The target is a thioredoxin family protein from Paenibacillus yanchengensis.

Target sequence: MSVVVLTESNFYSTIGTGVALVDFWAPWCGPCLIQLDVTEELDTEMGDDVVFGKVNIDEELDFVIELGVNAIPTIIIFKNGQPVDTMSGILSKAVLKQKLDSYL

Starting nanobody, numbered sequentially along the chain: EVQLVESGGGLVQPGGSLRLSCAASGGTLRSFVLGWFRQAPGKEREFVAAISGSAGRTAYADSVKGRFTISADNSKNTAYLQMNSLKPEDTAVYYCAKLGYYGWEDWGQGTLVTVSS

Predicted structure:
């Protein structure tokens, strides 16, 4: 039900099945904080169907670079552990909900 | 907008060492992730190393692990790339950049490193 704090150690076990949305952010990134609010709202509305997680890139820099994340805020949607959509910049709740519905 | 200026490039023999600098202005190094990239003639720009100025976490491309060390001196608002055990394949123009909203941005002009006998 709540957005999961993801690190390298729990990432793949958390997003490995079903549909997951992962929000990549940093504390110094103002637009990221706006995107996190959207992610929290989506979790309250869709958290029974979609796993929502967040990664602090400041703390997980090596892992984030390995994932190919090259901008923040970035949203990656996973289906059964595989990335199916990668989006950078601030995305509205409506856009993200529509994309998530399409993968369910 | 951050301005980044690289320096320290030059000609060095295989096995040698160089230290590159990336001086930042218009922004505080503590407030962003800084990366080093390189581009050899005829090749795509590739990632080399990155550092979070606030957390001090680092990342390295596999090709440079154990040979290159990225660091930051926040008092000088400058990042460094210490390059040891240099190989001819390390020959490239080296750029620093800031992680931004749409990719790596605010690229410096580059500094040339040539590793040759």
């Amino acid at each position: 039900m709540s957005v999961v704090v993801l690190t390298e150690s729990n990432f793949y076990s958390t997003i490995g099945t079903g549909v997951a949305l992962v929000d990549f952010w940093a504390p110094w990134c103002g637009p990221c904080l706006i995107q996190l609010d959207v992610t929290e709202e989506l979790d309250t509305e869709m958290g029974d169907d979609v796993v929502f997680g967040k990664v602090n890139i400041d703390e997980e820099l090596d892992f984030v670079i390995e994932l190919g994340v090259n901008a923040i805020p970035t949203i990656i949607i996973f289906k059964n552990g595989q990335p199916v959509d990668t989006m950078s910049g601030i995305l509205s709740k409506a856009v993200l909900k529509q994309k998530l519905d399409s993968y369910l | 907008e951050v301005q980044l200026v690289e320096s320290g490039g030059g000609l060095v023999q295989p096995g040698g060492s160089l230290r590159l600098s990336c001086a930042a202005s218009g922004g505080t190094l503590r407030s962003f992730v800084l990366g080093w990239f390189r581009q050899a003639p005829g090749k795509e720009r590739e990632f080399v190393a990155a550092i979070s100025g606030s957390a001090g976490r680092t990342a390295y491309a596999d090709s440079v692990k154990g040979r290159f060390t990225i660091s930051a001196d926040n008092s000088k608002n400058t990042a460094y790339l210490q390059m040891n055990s240099l190989k001819p394949e390390d020959t490239a123009v080296y750029y620093c950049a800031k992680l931004g909203y749409y990719g790596w941005e605010d690229w410096g002009q580059g500094t040339l490193v040539t590793v040759s006998s």

Every structure and outcome below is a computational prediction, and none comes from an assay.

The first variant carries F32N, in the binder's CDR1, where the phenylalanine only grazes target W28. Incorporating F32N is predicted to boost affinity. The asparagine makes equally little contact with W28, but binder L99 now packs against target I72, and binder W104 against target I65. The benefit therefore seems indirect, perhaps a better seating of CDR3. F32N is carried forward.

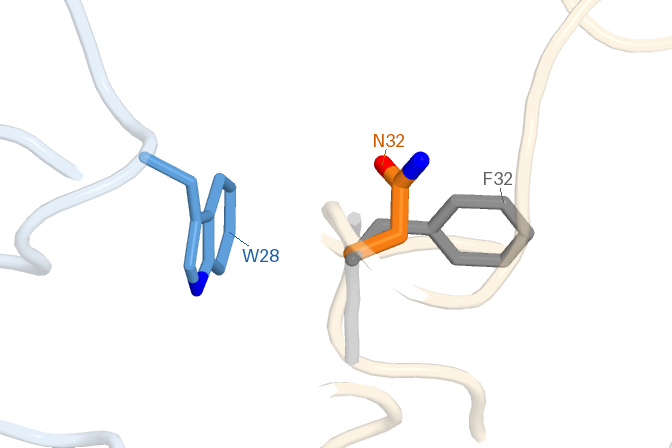
F32N beside target W28, with the old side chain in gray, the new one in orange and target residues in blue. These views use one predicted model apiece and draw its polar contacts as dashes; a bond that most other predictions lack is treated as absent in the text.

S54T+A59T changes CDR2. Binder S54 hydrogen-bonds to target D58, and A59 rests against target L61, D62 and I65. This variant is predicted to bind much more loosely than the best design so far. T54 makes a backbone hydrogen bond with D58, and T59 adds a hydrogen bond to D62, but the L99 and W104 contacts just gained disappear. The branched threonines may shift the binder enough to cost more in packing than the added bond repays.

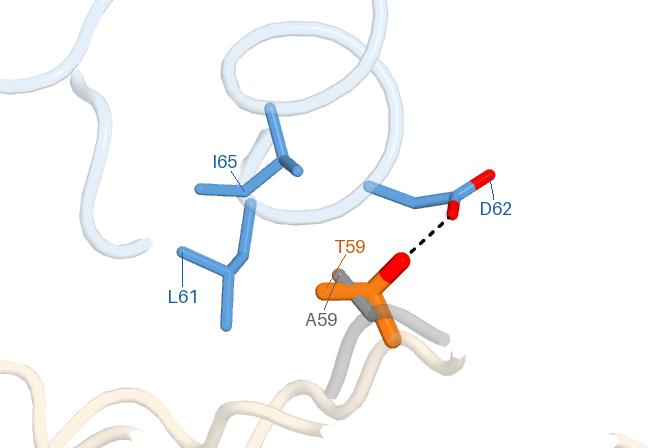
A59T with target L61, D62 and I65.

G100Q+G103P replaces two CDR3 glycines. G100 forms a backbone-to-backbone hydrogen bond with target I72, while G103 lies at the edge of contact with target N70 and A71. With these edits, the complex is expected to form far less readily. No reliable pose emerges. Glycine permits tight turns and close approach, so either replacement could distort the loop, and this variant cannot tell them apart.

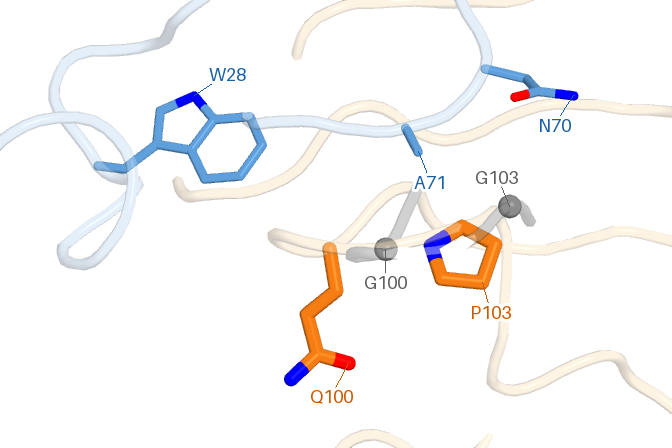
G100Q+G103P with target W28, N70 and A71.

Y101D acts alone on the CDR3 tyrosine that packs against target P31. Its predicted effect on binding is a large reduction, and the binder cannot be placed with confidence. Aromatic rings stack well on proline, and a short, charged aspartate probably offers no substitute for that broad face.

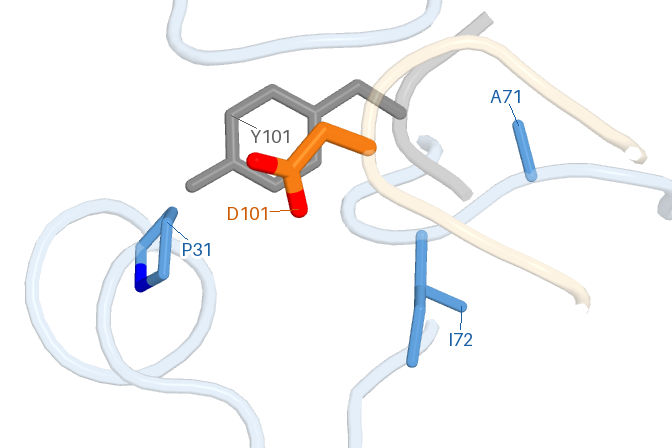
Y101D, laid onto the earlier design's pose, with target P31, A71 and I72.

S54A+A55V+Y101D combines the same edit with two in CDR2, where S54 hydrogen-bonds to target D58 and A55 packs against it. Under this variant, interaction with the target is predicted to be strongly disfavoured. V55 still meets D58, but A54 hardly does, and D101 only skims target P31 and residues 71 to 73. Binder L99 and W104 also lose their contacts with I72 and I65. Y101D could account for the outcome by itself, so little follows about the CDR2 edits.

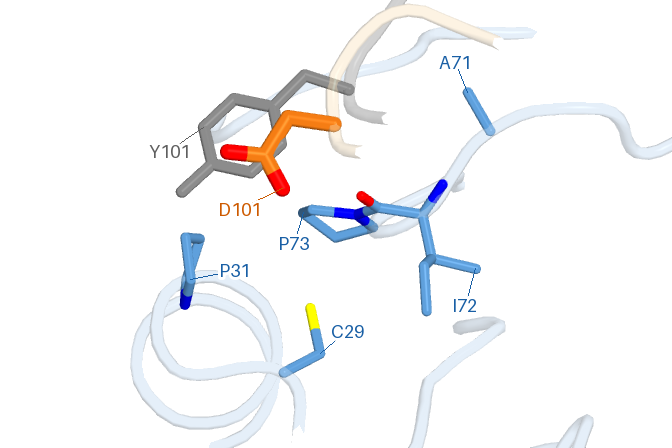
Y101D with target C29, P31, A71, I72 and P73.

A59V enlarges the CDR2 alanine that sits against target L61, D62 and I65. Incorporating it is predicted to reduce affinity sharply. Valine touches the same residues, yet the L99 and W104 contacts vanish, as they do in the variant containing A59T. The likely explanation is that alanine already fills the space against this helical segment, and a branched side chain displaces the binder.

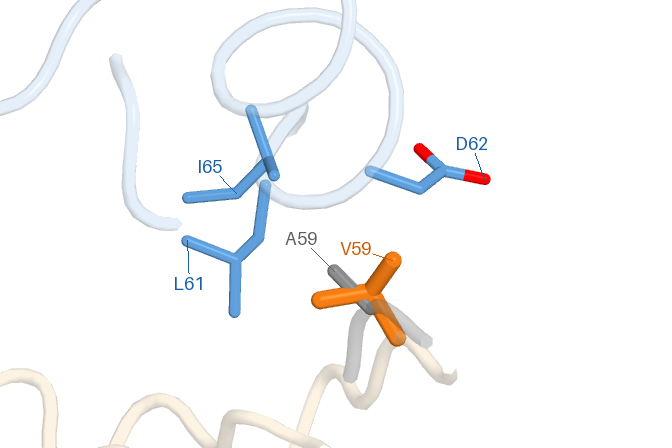
A59V with target L61, D62 and I65.

A59Y+Y101F puts a ring in place of that same alanine and removes the hydroxyl from the tyrosine lying on target P31. The modelled binding is much looser than that of the best design so far, with no dependable pose. Since even valine is poorly tolerated at 59, crowding by tyrosine is the natural suspect. The milder Y101F cannot be judged separately.

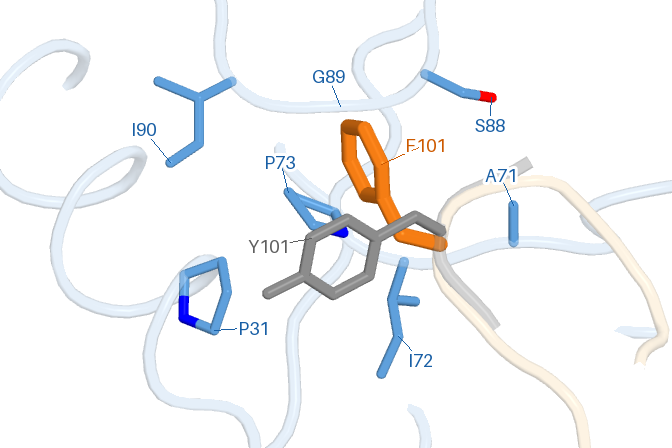
Y101F, laid onto the earlier design's pose, with target P31, A71, I72, P73 and S88 to I90.

A50M+I51V+Y102V alters residues with only marginal contacts: A50 and I51 of CDR2 lie near target L61, and Y102 of CDR3 near target A71 and S88. With these edits, the complex is predicted to form far less readily, and its arrangement is uncertain. The old contacts do not explain so large a loss. Methionine might crowd L61, or the valines might change how the loops are supported.

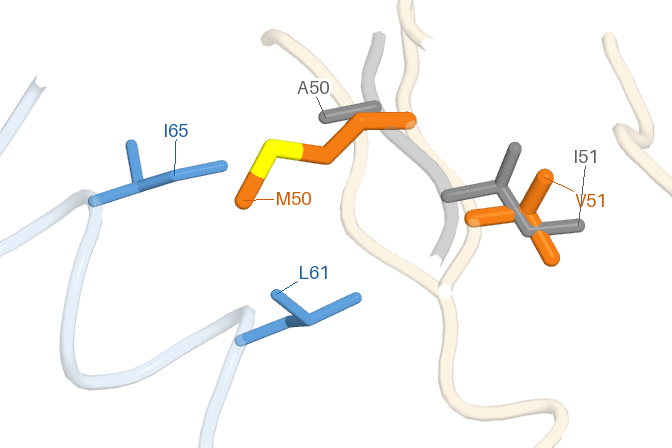
A50M+I51V with target L61 and I65.

A55L+R57N addresses the part of CDR2 facing the target's acidic loop. A55 packs against target D58, while R57 packs against D58 and E59 and forms a salt bridge with E59. The predicted effect is improved binding. L55 now covers both acidic residues, and N57 hydrogen-bonds to the backbone of D58. An exposed salt bridge often contributes little because water competes for both charges, so closer packing and a short polar link may be worth more. Neither edit can be credited alone, and both are carried forward.

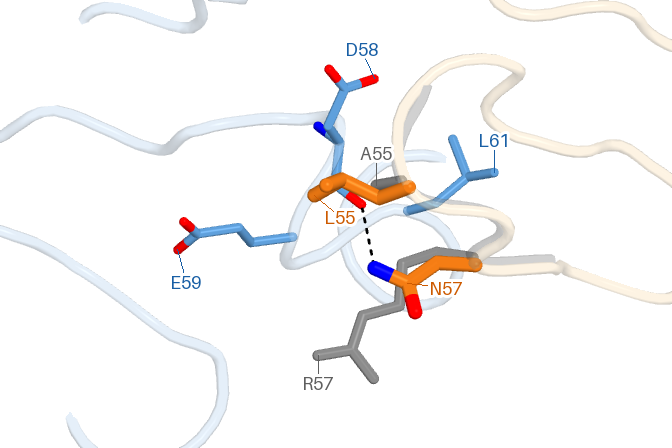
A55L+R57N with target D58, E59 and L61.

S52Y+L55P+L99F spans CDR2 and CDR3. S52 hydrogen-bonds to and packs against target D58, L55 covers D58 and E59, and L99 lies along target N70, A71 and I72. Under this variant, the interaction is expected to be strongly disfavoured, and no trustworthy pose is found. Tyrosine may be too large for the serine's place, proline may bend CDR2, and phenylalanine may fit the target loop poorly. Their shares of the loss are unknown.

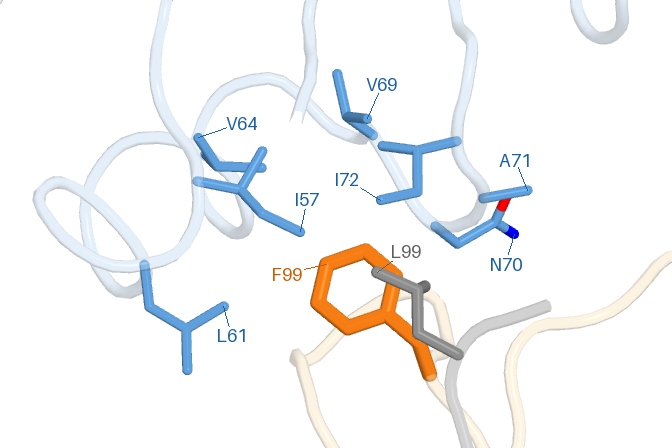
L99F with target I57, L61, V64 and V69 to I72.

In R30Y+Y101W+Y102N, the outgoing CDR1 arginine is just within reach of target W28, Y101 packs on target P31, and Y102 brushes target A71. Incorporating these edits is predicted to reduce affinity greatly. Y30 makes no consistent contact, W101 still packs on P31, and N102 remains marginal at A71. These small contact changes leave the loss unexplained, but they show that keeping a ring on P31 is not sufficient.

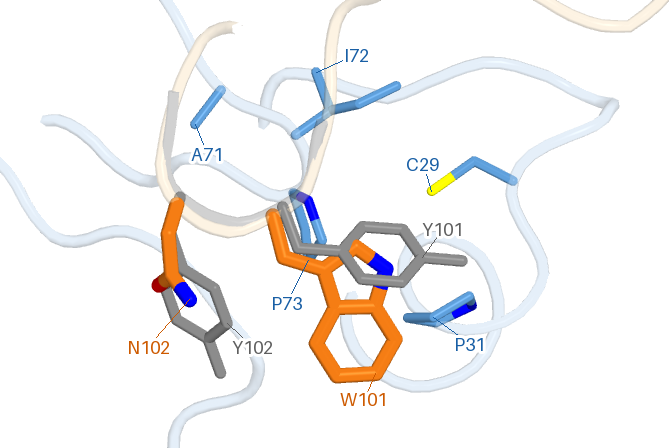
Y101W+Y102N with target C29, P31, A71, I72 and P73.

S31D+S54A+L99M touches all three CDRs. Binder S31 packs against target W28, S54 hydrogen-bonds to target D58, and L99 lies along target N70 to I72. This variant is predicted to bind more tightly than the best design so far. D31 and M99 keep their predecessors' partners, while A54 gives up the hydrogen bond and only grazes W28 and D58. Elsewhere, binder V33 gains target I57 and W104 gains target N70. Flexible methionine may let the surfaces settle together, although no edit is isolated. The side-chain bond from 54 appears dispensable here, and all three edits are carried forward.

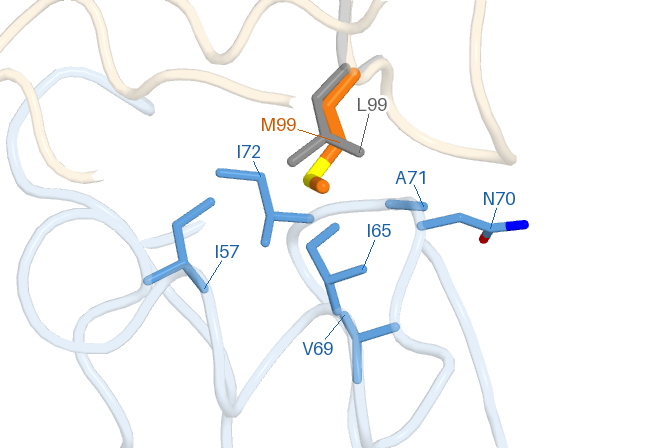
L99M with target I57, I65 and V69 to I72.

D31N+S52W+Y101W replaces the binder residues that meet target W28, D58 and P31, respectively. With these edits, the complex is expected to form far less readily, and the prediction settles on no convincing pose. Both variants with a large ring at 52 behave this way, which suggests too little room beside D58. Y101W has also appeared in a heavy loss before, so the cause remains unresolved.

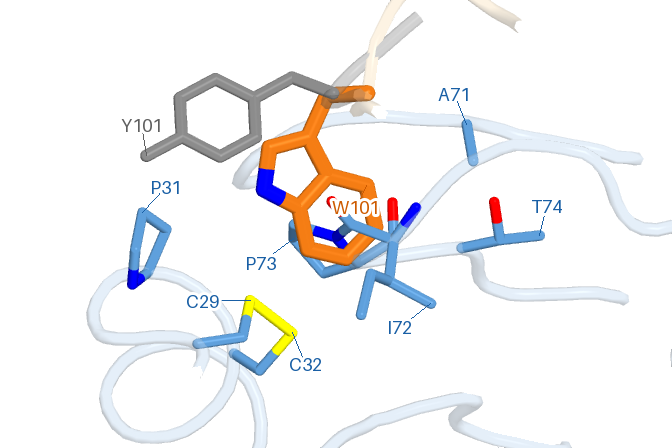
Y101W, laid onto the earlier design's pose, with target C29, P31, C32 and A71 to T74.

G100D adds a charged side chain to the CDR3 residue whose backbone pairs with target I72. Its predicted effect is to reduce binding. The backbone hydrogen bond survives, but M99 loses I72, and binder Y102 loses the packing it has by now acquired on target S88 and G89. A side chain at 100 probably changes the loop's shape enough to unseat its neighbours.

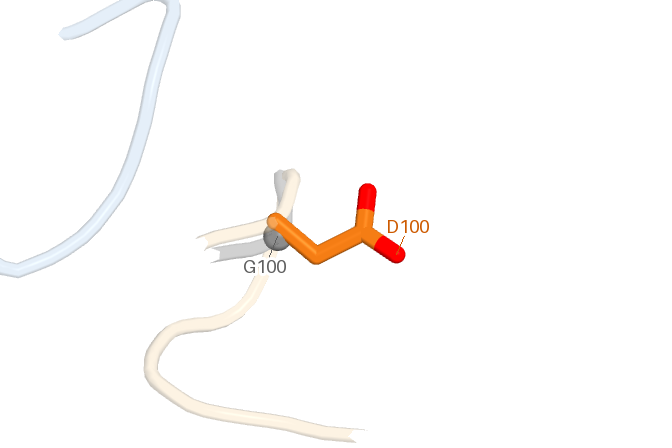
Close-up of G100D, with no target residue near enough to be drawn.

G103P, now on its own, stiffens CDR3 at the glycine that lightly contacts target N70 and A71. Under this variant, the interaction is predicted to be essentially unaffected. Proline packs against both residues, and Y101 gains target P73 and G89 and a hydrogen bond to the backbone of I90. In exchange, M99 loses I72 and Y102 loses S88 and G89, so gains and losses seem to cancel. This points to G100Q as the likelier problem in G100Q+G103P, though the background has since changed. Glycine stays at 103.

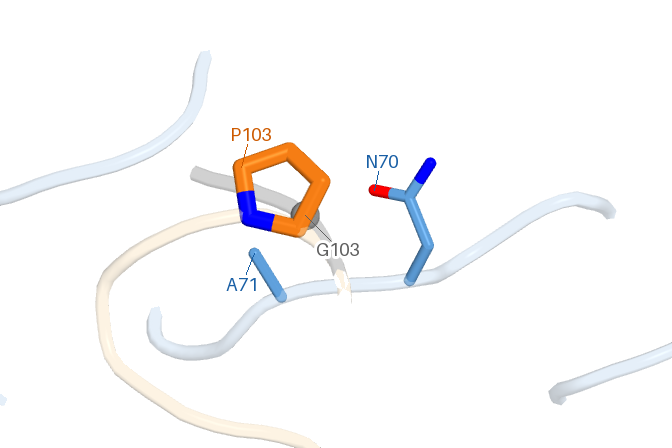
G103P with target N70 and A71.

G100E+Y101R places opposite charges at the CDR3 positions that pair with the backbone of target I72 and pack on target P31. Incorporating them is predicted to reduce affinity. E100 preserves the backbone bond, and R101 packs on P31 and reaches target G89. Arginine's long side chain may partly stand in for the ring. Either edit could be responsible, but the outcome fits a preference for glycine at 100.

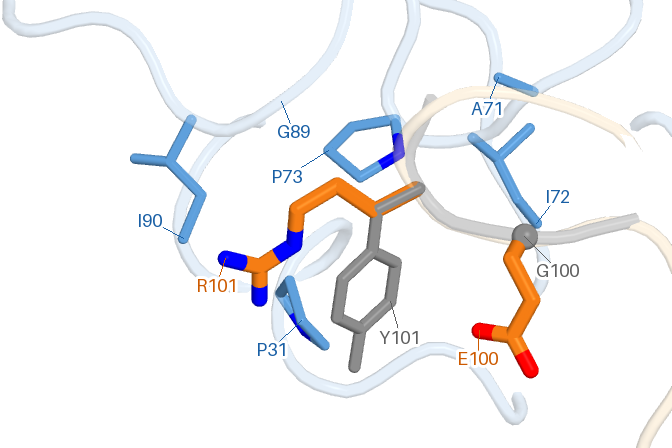
G100E+Y101R with target P31, A71, I72, P73, G89 and I90.

V33I+N57S+M99W makes one change in each CDR. V33 packs on target I57 and L61, N57 hydrogen-bonds to the backbone of target D58, and M99 lies along target N70 to I72. The variant is predicted to bind much more loosely. I33 adds target W28, and S57 keeps the backbone bond. W99 spreads across target I57, L61, V64, I65 and V69 to A71 and hydrogen-bonds to the backbone of N70, but it leaves I72. Binder D31, S52 and A59 lose their packing on W28, D58 and I65, respectively. The tryptophan may act as a wedge, gaining contacts at the expense of the overall fit, though its effect is not isolated.

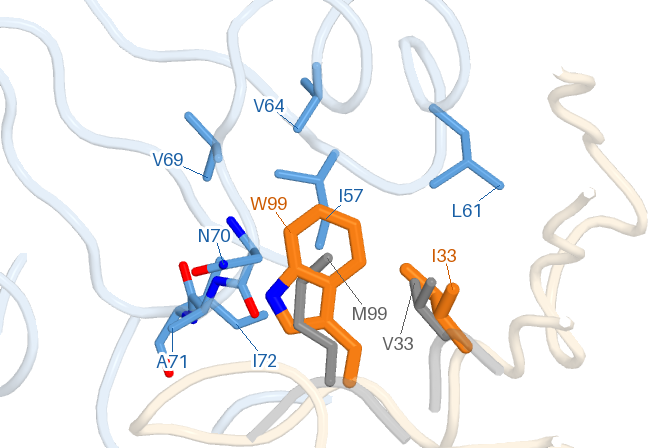
V33I+M99W with target I57, L61, V64 and V69 to I72.

The best design overall is the one reached with S31D+S54A+L99M. It carries S31D+F32N+S54A+A55L+R57N+L99M relative to the start, has a confidently modelled interface, and is predicted to bind far better than the starting nanobody.

Its sequence is: EVQLVESGGGLVQPGGSLRLSCAASGGTLRDNVLGWFRQAPGKEREFVAAISGALGNTAYADSVKGRFTISADNSKNTAYLQMNSLKPEDTAVYYCAKMGYYGWEDWGQGTLVTVSS

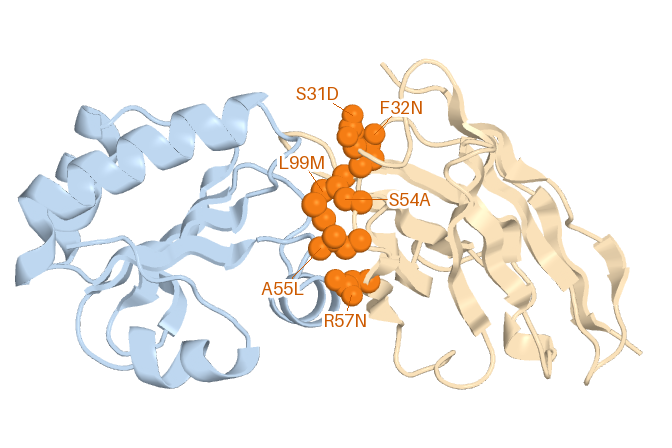
The whole final complex, with the target in pale blue, the binder in pale orange and the side chains that differ from the start as orange spheres.

The predictions favour a binder whose CDR3 lies closely along target N70 to I72. That calls for a flexible aliphatic residue such as methionine at 99, glycine at 100 pairing with the backbone of I72, and tyrosine at 101 on target P31. Binder Y102 extends this surface to target S88 and G89, while position 103 accepts glycine or proline.

The target's hydrophobic I57, L61 and I65 are covered by binder V33, framework F47, W104 and a small alanine at 59. At target D58 and E59, the favoured combination is serine at 52, alanine at 54, leucine at 55 and asparagine at 57, with no need for the salt bridge. Near target W28, the predictions favour asparagine over phenylalanine at 32, with aspartate at 31 making the contact.

The clearest things to avoid, each tested alone, are valine at 59 and aspartate at 100 or 101. Other enlargements at 59 and 100, and large rings at 52 or 99, also fare poorly, though only in combination with other edits. Throughout, an added contact is no guarantee of better predicted binding if it disturbs the packing already in place.